# An antibody Fv against a CheY-like receiver domain, change by change

Let's begin with the surface the antibody covered. The target was a response regulator with a CheY-like receiver domain and a winged-helix DNA-binding domain, and the site lay on its receiver domain. There, an acidic loop followed the end of a helix, beside a patch of leucines bordered by charged residues. VH lay over the loop and the helix end, and VL over the leucine patch.

The target sequence was: MGANGPCTLLLVEDESRLRNLVAQVLKCEGYGVVEAADGREGVERFHDSGPFDLLLVDLNLPVFSGVEVCRQVRASDPDQRIMICSAAILADHERDLSLLGIGHFLTKPYRAEDLLAHIAFELAPRGRELATAPFKTRAL

The starting Fv was: VH: QVQLVQSGAEVKKPGASVKVSCKASGYTFTSHVMHWVRQAPGQGLEWMGRINASRGTTKYAPRLQDRVTMTRDTSTSTVYMELSSLRSEDTAVYYCARNGRYGIEYWGQGTTVTVSS VL: DVVMTQSPLSLPVTLGQPASISCKSSQSLESDILSKYLNWFQQRPGQSPRRLIYEVSKRDSGVPDRFSGSGSGTDFTLKISRVEAEDVGVYYCMQNLLDYSTFGQGTRLEIK

Backbone model:
């Protein structure tokens, strides 16, 4: 873990089995994890359980879409690190997220080792300014 | 009720610096972004930049980034804007303005800065 | 960079008549998301700006219903159905884009 103690992540994922599995992988790696099952809960946790070093946000969420979660987070904290984890990233989603300054995507399905590598890259001090460039697209 | 109270008017000579304060009350200071906007006499509004009150991180307008510095003090709920190497065209009313969920919502009363020889 | 272009820049209006102010965004072809964060501000003489409209068309608290906003894509409009003497001032559109806030040039509304 980093010199400043364990990083804390907010995981916004509506599929309960995947959310539980991902949270366990992250906890085993030494991350603190707060979970949210829908977009509204994601925004609520962001405000009441933060600060977070990184948000992991699925785009297809009930109540608020993942794009709407990102928009509300950016309105309150324009410097919050966010990574998108989604099965499909449509061109209009990518365009909208780019306008919010969000360019780090991980397409489902992914391996645990790839998830952890992407998180480590985003959390790296030098990598934060470059996070939008190297991983912007995993398009097919 | 949200209040943004700014420091008083300033008169400066060219080449000097000015530091304007904005004291916030009526909300959780660290949960909102603060913007600085200026207005030269008879002119429109010019966005100068913003500060994240929680993180202290800033973003400045490209035209001003070499001369502007924004800071905050969370213990006093106060943001500061400092503009260096003042020129006569920096004569303006300087506003702090708080961001809300849908963009800028609340404005301070303004601080007149006059730069004259 | 984003440019917000207002027209007209000067708008003399007879009391009780309607007024219409246009705002165009130079990067309007990129996303409908940015258009939803388009705001309108009023600045009365000698006062700080006051928000009138947010999310293109939603009136802020205490704003009279004679003010309305509309538009999509790149083109946005503020309308005043019946201008009153208290409406004198300068009107600005604004849009947030990637941490930047950009104002239009302003439209000066005057009673003729």
């Amino acid at each position: 873990m980093g010199a400043n103690g364990p990083c804390t992540l907010l995981l916004v994922e509506d599929e309960s089995r995947l959310r539980n599995l991902v949270a366990q992988v992250l906890k085993c790696e030494g991350y603190g994890v707060v979970e949210a099952a829908d977009g509204r809960e994601g925004v609520e946790r962001f405000h009441d359980s933060g600060p977070f070093d990184l948000l992991l946000v699925d785009l297809n969420l009930p109540v608020f879409s993942g794009v709407e979660v990102c928009r509300q987070v950016r309105a309150s904290d324009p410097d919050q690190r966010i990574m998108i984890c989604s099965a499909a990233i449509l061109a209009d989603h990518e365009r909208d997220l780019s306008l919010l300054g969000i360019g780090h995507f991980l397409t489902k399905p992914y391996r645990a080792e790839d998830l952890l590598a992407h998180i480590a890259f985003e959390l790296a001090p030098r990598g934060r300014e470059l996070a939008t460039a190297p991983f912007k697209t995993r398009a097919l | 009720q949200v209040q943004l109270v700014q420091s008083g008017a300033e008169v400066k000579k060219p080449g000097a610096s000015v530091k304007v304060s904005c004291k916030a009350s009526g909300y959780t200071f660290t949960s909102h972004v603060m913007h600085w906007v200026r207005q030269a006499p008879g002119q429109g509004l010019e966005w100068m930049g913003r500060i994240n009150a929680s993180r202290g991180t800033t973003k400045y307008a490209p035209r001003l980034q070499d001369r502007v510095t924004m800071t905050r003090d969370t213990s006093t709920s106060t943001v500061y804007m400092e503009l260096s190497s003042l020129r006569s065209e920096d004569t303006a009313v300087y506003y702090c303005a708080r961001n809300g969920r849908y963009g800028i919502e609340y404005w301070g009363q303004g601080t007149t800065v006059t730069v004259s020889s | 960079d984003v440019v917000m272009t207002q027209s007209p820049l000067s708008l003399p209006v007879t009391l009780g008549q309607p007024a219409s102010i246009s705002c165009k965004s130079s990067q309007s072809l990129e996303s409908d998301i940015l258009s939803k964060y388009l705001n309108w501000f009023q600045q009365r003489p000698g006062q700080s700006p006051r928000r009138l409209i947010y999310e293109v068309s939603k009136r802020d608290s205490g704003v009279p219903d004679r003010f309305s906003g509309s538009g999509s894509g790149t083109d946005f409009t503020l309308k005043i159905s019946r201008v009153e003497a208290e409406d004198v001032g300068v009107y600005y559109c604004m849009q947030n884009l990637l941490d930047y806030s950009t104002f239009g040039q302003g439209t000066r509304l005057e009673i003729k």

Numbering runs sequentially along each chain, without an antibody numbering scheme. Every structure and binding effect described here was computed, not measured. Each variant was made from, and compared with, the best design so far, which I'll call the reference.

## VH Arg50Tyr

We begin in CDR-H2, where tyrosine replaced VH Arg50. The arginine had rested against target Pro78 and formed a salt bridge with target Asp79.

Predicted binding was much weaker. The variant could not be placed reliably on the target, but a likely cause was the loss of a positive charge facing the acidic loop.

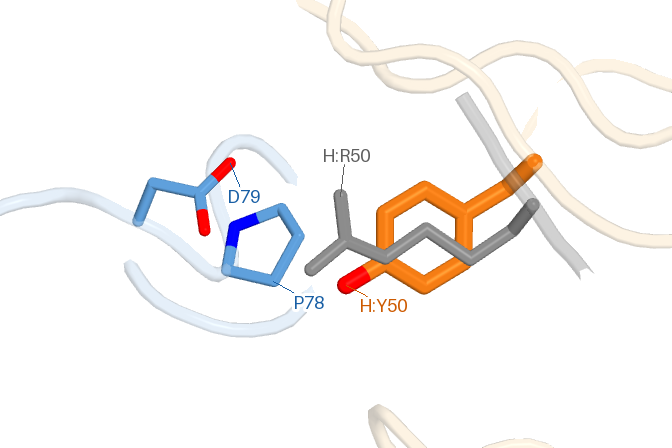
VH Arg50Tyr beside target Pro78 and Asp79, with the old side chain gray, the new one orange and target residues blue. Each close-up shows one of several predicted models, with close polar atoms joined by dashes; a bond that most other predictions lack is treated as absent in the text.

## VH Asn52Asp

Nearby, VH Asn52, which hydrogen-bonded to target Asp77 and Asp79, became aspartate.

Predicted affinity decreased sharply, and the binding geometry was uncertain. Asparagine's amide can donate hydrogen bonds to carboxylates. Aspartate has almost the same shape, but it lacks that donor and was probably repelled.

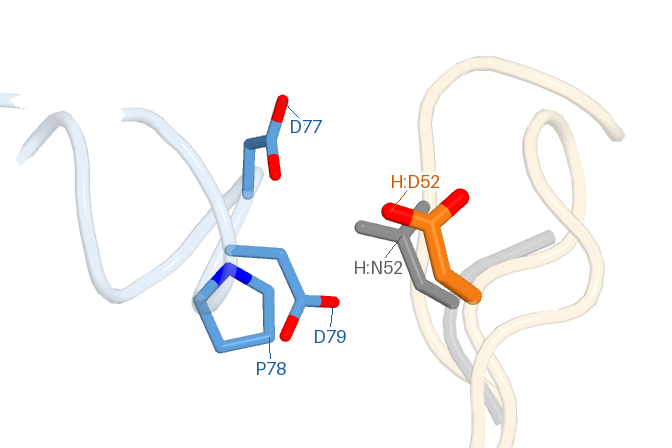
VH Asn52Asp, laid onto the earlier design's pose, with target Asp77, Pro78 and Asp79.

## VL Leu34Pro

Over in CDR-L1, proline took the place of VL Leu34, which lay against target Leu99.

This was a far poorer predicted binder, with no dependable model of the complex. Proline may have both withdrawn a hydrophobic contact and bent the loop's backbone.

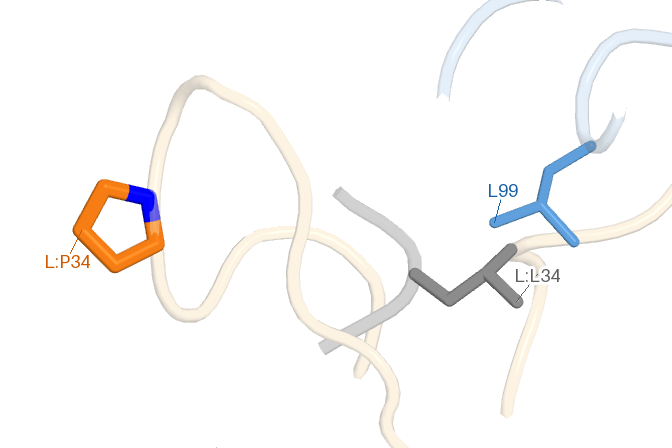
VL Leu34Pro, laid onto the earlier design's pose, with target Leu99.

## VH Arg55Pro

VH Arg55 was also changed to proline. It had stretched along target Asp77 and Asp79, forming a salt bridge with the former and a hydrogen bond with target Gln80.

Predicted binding was greatly reduced. No trustworthy pose emerged, but proline has neither the reach nor the charge of arginine, so it presumably could not sustain those interactions.

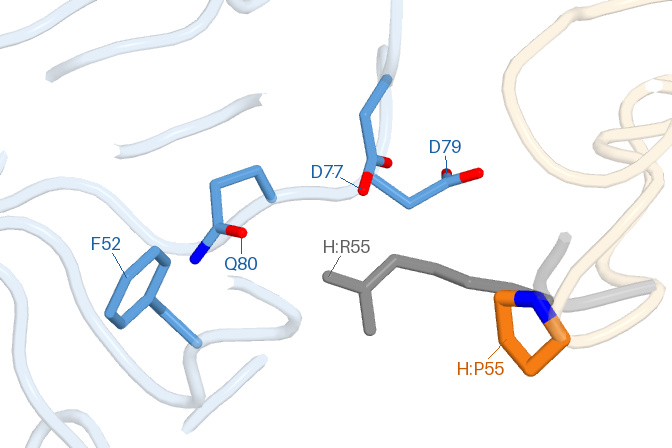
VH Arg55Pro, laid onto the earlier design's pose, with target Phe52, Asp77, Asp79 and Gln80.

## VH Thr57Glu

Next, glutamate replaced VH Thr57, a hydrogen-bond partner of target Asp79.

Predicted affinity decreased by a wide margin, and the new contacts could not be established. A long, negatively charged side chain may have been hard to accommodate beside that aspartate.

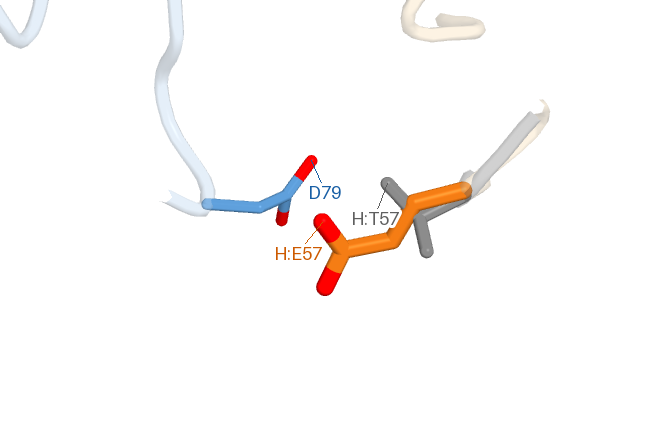
VH Thr57Glu, laid onto the earlier design's pose, with target Asp79.

## VH Gly100Leu

In CDR-H3, VH Gly100 only grazed target Ala75. This variant put leucine there.

The result was much weaker predicted binding, without a reliable pose. So faint a contact hardly explains the loss. Perhaps the loop needed glycine's small size or its backbone freedom.

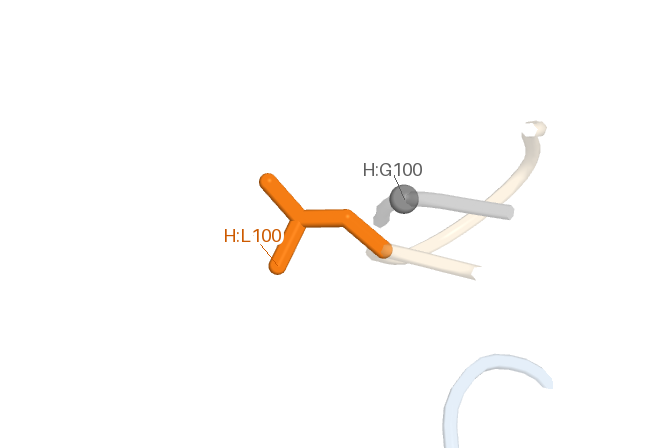
VH Gly100Leu, with no target residue near enough to be drawn.

## VH Arg55Phe

Back at VH Arg55, the partner of target Asp77, Asp79 and Gln80, the replacement was now phenylalanine.

It made a far poorer predicted binder, whose placement remained unclear. With both proline and a large aromatic ring faring badly, arginine's charge and hydrogen-bond donors were probably what counted.

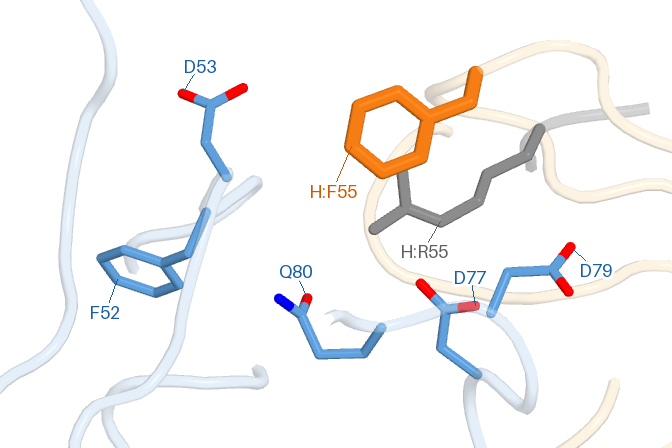
VH Arg55Phe with target Phe52, Asp53, Asp77, Asp79 and Gln80.

## VL Leu34Ile

VL Leu34, in contact with target Leu99, was exchanged for its isomer, isoleucine.

Predicted binding was reduced, though less severely than with proline. The pose was too uncertain to show why. Isoleucine is similarly hydrophobic but branches nearer the backbone, which suggests that shape mattered here.

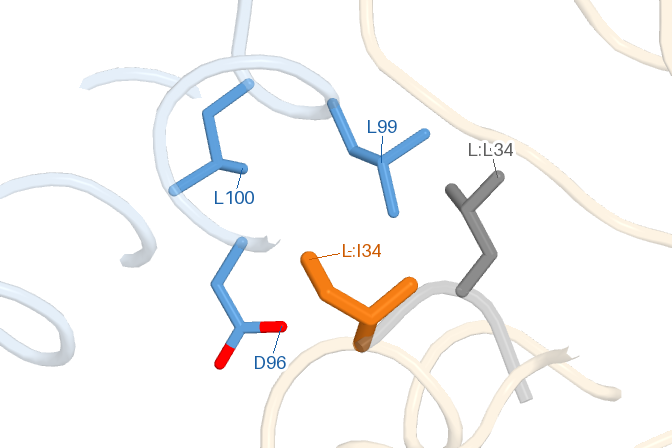
VL Leu34Ile with target Asp96, Leu99 and Leu100.

## VH Asn99Asp

VH Asn99 in CDR-H3 hydrogen-bonded to the backbone of target Ala75. It was changed to aspartate.

Predicted affinity decreased, so the starting design remained the reference. There was no convincing pose to inspect. A helix end typically exposes carbonyl oxygens, and aspartate probably lacked the donor they needed.

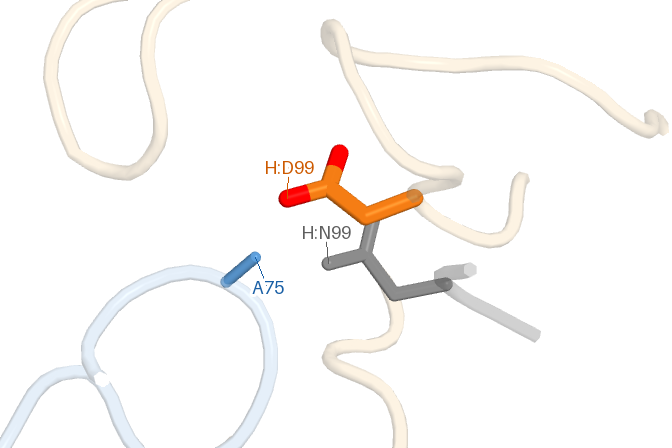
VH Asn99Asp with target Ala75.

## VH Tyr102His

Further along that loop, histidine replaced VH Tyr102, which had no consistent contact with the target.

Predicted binding was much stronger, and this variant became the reference. The histidine itself merely brushed target Ala75, but the Fv shifted. VH Arg101 gained a salt bridge with target Glu44 and settled against target His47. VH Asn99 gained a hydrogen bond to the backbone of target Ser76, while the backbone of VH Ser31 lost its bond to that serine. The smaller ring may have let CDR-H3 sit where its neighbors could engage.

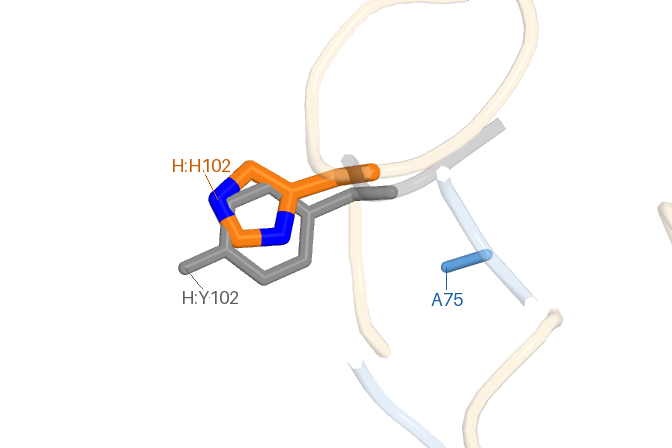
VH Tyr102His with target Ala75, the old binder laid onto the new pose.

## VL Tyr37Arg

In this new reference, VL Tyr37 in CDR-L1 hydrogen-bonded to the backbone of target Arg71 and nestled among target Arg71, Ala75 and Leu100. It became arginine.

Predicted binding was weaker. The arginine made only glancing contact with target Arg74 and Leu100, although VH Arg55 gained a hydrogen bond to target Gln80. The likely costs were the lost ring packing and a positive charge among the target's arginines.

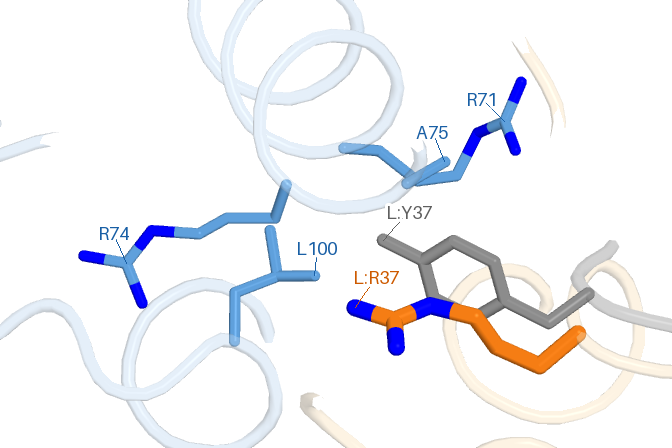
VL Tyr37Arg with target Arg71, Arg74, Ala75 and Leu100.

## VL Tyr37Trp

What about tryptophan in place of VL Tyr37, against the same target Arg71, Ala75 and Leu100?

Predicted binding was essentially unchanged, and the reference stood. The larger ring kept those packing partners and added target Arg74, but the hydrogen bond disappeared. VL Ile33 also reached target Leu99. The extra packing may have been offset by the lost bond or the added bulk.

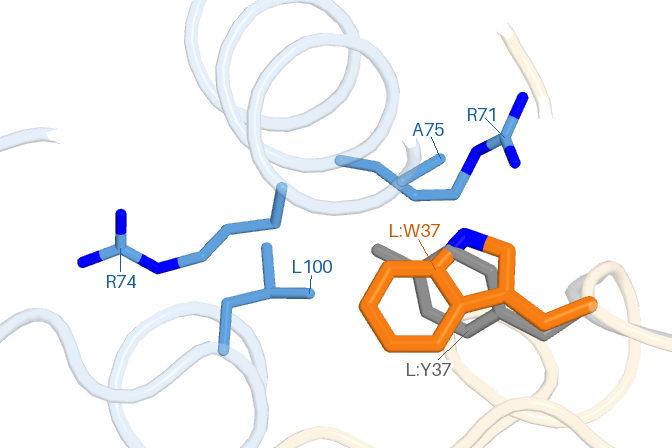
VL Tyr37Trp with target Arg71, Arg74, Ala75 and Leu100.

## VH Asn52Ser

Serine then replaced VH Asn52, which hydrogen-bonded to target Asp77 and Asp79 and pressed against the latter.

Predicted affinity decreased steeply. Serine touched target Pro78 but made neither bond, and the Fv moved. VH Arg101 left target Glu44 and His47, and VH Asn99 lost its bond to target Ser76. New contacts from VH Ser31 to target Ser76, and from VH Arg55 to target Asp77 and Gln80, did not compensate. Together with the aspartate variant, this suggests a need for a donor with asparagine's reach.

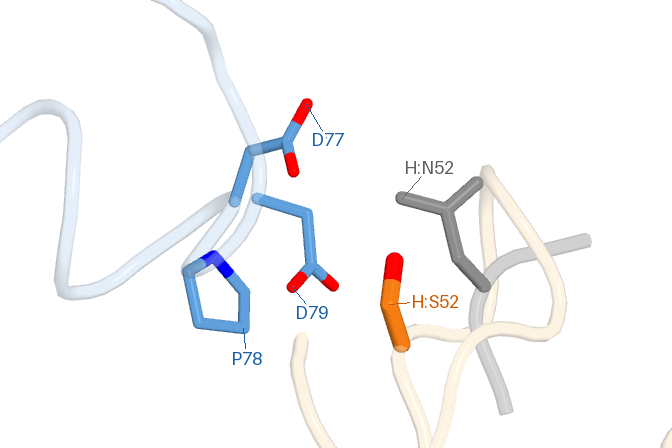
VH Asn52Ser with target Asp77, Pro78 and Asp79.

## VH Gly100Thr

VH Gly100, now lightly touching target Ala75 and Ser76, was changed to threonine.

This was a poorer predicted binder. Threonine only skimmed target Ala75, and the pose shifted. VH Arg101 abandoned target Glu44 and His47 and bonded through its backbone to target Arg71, bringing like charges together. VH Asn99 also lost its bond to target Ser76. As with leucine, adding a side chain probably disturbed the loop's fit.

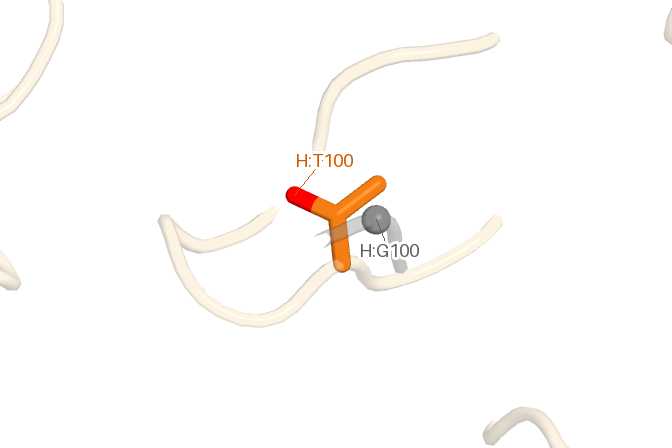
VH Gly100Thr, the old binder laid onto the new pose, with no target residue near enough to be drawn.

## VL Tyr37Phe

Phenylalanine at VL Tyr37 removed just the hydroxyl. Recall that tyrosine had bonded to the backbone of target Arg71 while packing against that residue and target Ala75 and Leu100.

Predicted affinity increased, and the change was carried forward. The ring kept its packing partners and added target Arg74, without the hydrogen bond. Elsewhere, VL Ile33 met target Leu99, VH Arg55 bonded to target Gln80, and VL Lys36 no longer held its positive charge near target Arg71. Across the replacements here, a compact, nonpolar ring seemed to suit the site best.

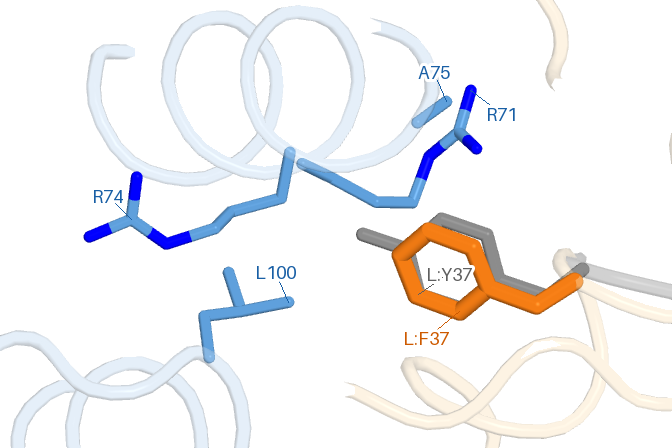
VL Tyr37Phe with target Arg71, Arg74, Ala75 and Leu100.

## VH Thr57Asp

On that background, aspartate replaced VH Thr57, which still hydrogen-bonded to target Asp79.

Predicted affinity stayed about level, and threonine was retained. The aspartate lay against target Asp79 despite their like charges. VH Val33 gained contact with target Asp77, while VH Arg55 lost its bond to target Gln80. Charge alone therefore seems not to explain the glutamate result; side-chain length or the different reference may have mattered.

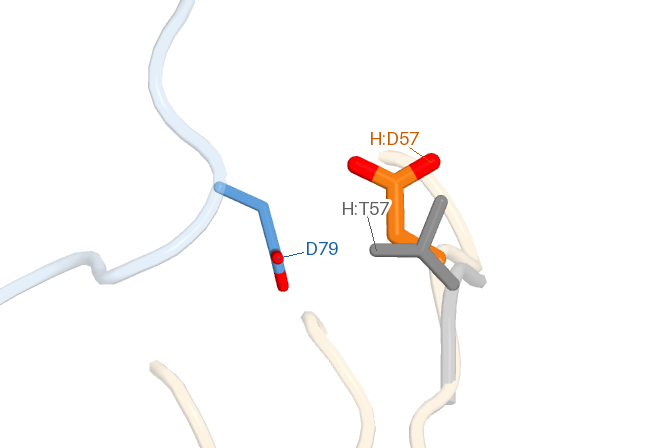
VH Thr57Asp with target Asp79.

## VH Thr57Ile

VH Thr57, with its hydrogen bond to target Asp79, was then changed to isoleucine, which is similarly branched but nonpolar.

Predicted binding was improved, making this the reference. Isoleucine leaned on target Asp79, and VH Asn52 gained a hydrogen bond and packing with that same residue. VH Arg55 added packing against target Gln80, while VL Leu98 lost contact with target Pro78. Threonine's bond was apparently dispensable, and isoleucine may have helped hold its polar neighbors against the loop.

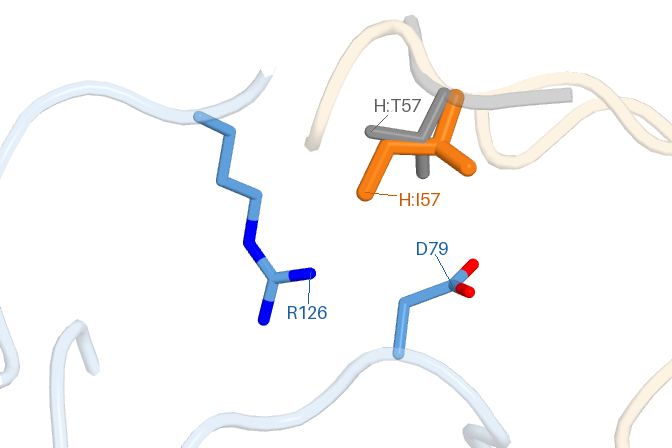
VH Thr57Ile with target Asp79 and Arg126.

## VH Thr57Ile + VH Tyr102His + VL Tyr37Phe

This combination ranked highest in the series and was a far better predicted binder than the start.

Its sequence was: VH: QVQLVQSGAEVKKPGASVKVSCKASGYTFTSHVMHWVRQAPGQGLEWMGRINASRGITKYAPRLQDRVTMTRDTSTSTVYMELSSLRSEDTAVYYCARNGRHGIEYWGQGTTVTVSS VL: DVVMTQSPLSLPVTLGQPASISCKSSQSLESDILSKFLNWFQQRPGQSPRRLIYEVSKRDSGVPDRFSGSGSGTDFTLKISRVEAEDVGVYYCMQNLLDYSTFGQGTRLEIK

Its interface was modelled with confidence. CDR-H2 held the acidic loop, CDR-H3 hydrogen-bonded to target Ala75 and Ser76, and VH Arg101 formed salt bridges with target Glu44 and Asp48. VL covered the leucine patch, with VL Ser31 bonded to target Asp96 and VL Glu55 paired with target Arg71, although VL Lys36 was again close to that arginine.

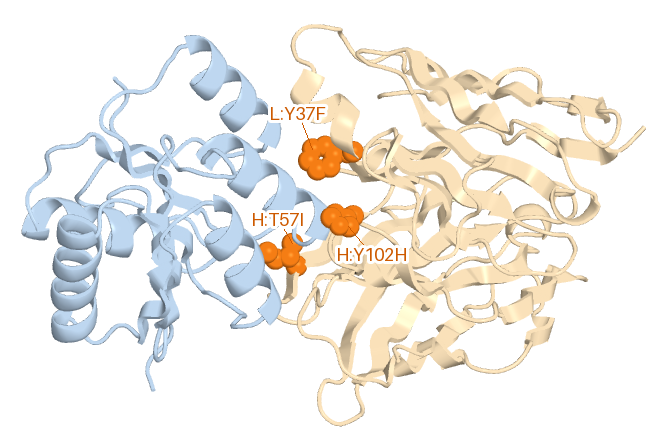
The whole final complex, with the target pale blue, the binder pale orange and the side chains of VH Thr57Ile + VH Tyr102His + VL Tyr37Phe as orange spheres.

So what did this target want from a binder? Facing target Asp77 and Asp79, the predictions favored positive charge and hydrogen-bond donors: VH Arg50, VH Asn52 and VH Arg55, with nonpolar VH Ile57 alongside. At the helix end, they favored the amide of VH Asn99, the absence of a side chain at VH Gly100, and histidine over tyrosine at VH position 102, in a pose that let VH Arg101 reach acidic partners. Around target Leu99 and Leu100, they favored well-shaped hydrophobic groups, notably VL Leu34 and VL Phe37.

They disfavored removing the CDR-H2 arginines, making either asparagine acidic, shortening VH Asn52 or enlarging VH Gly100. They also argued against glutamate at VH position 57, proline or isoleucine at VL position 34, and arginine at VL position 37.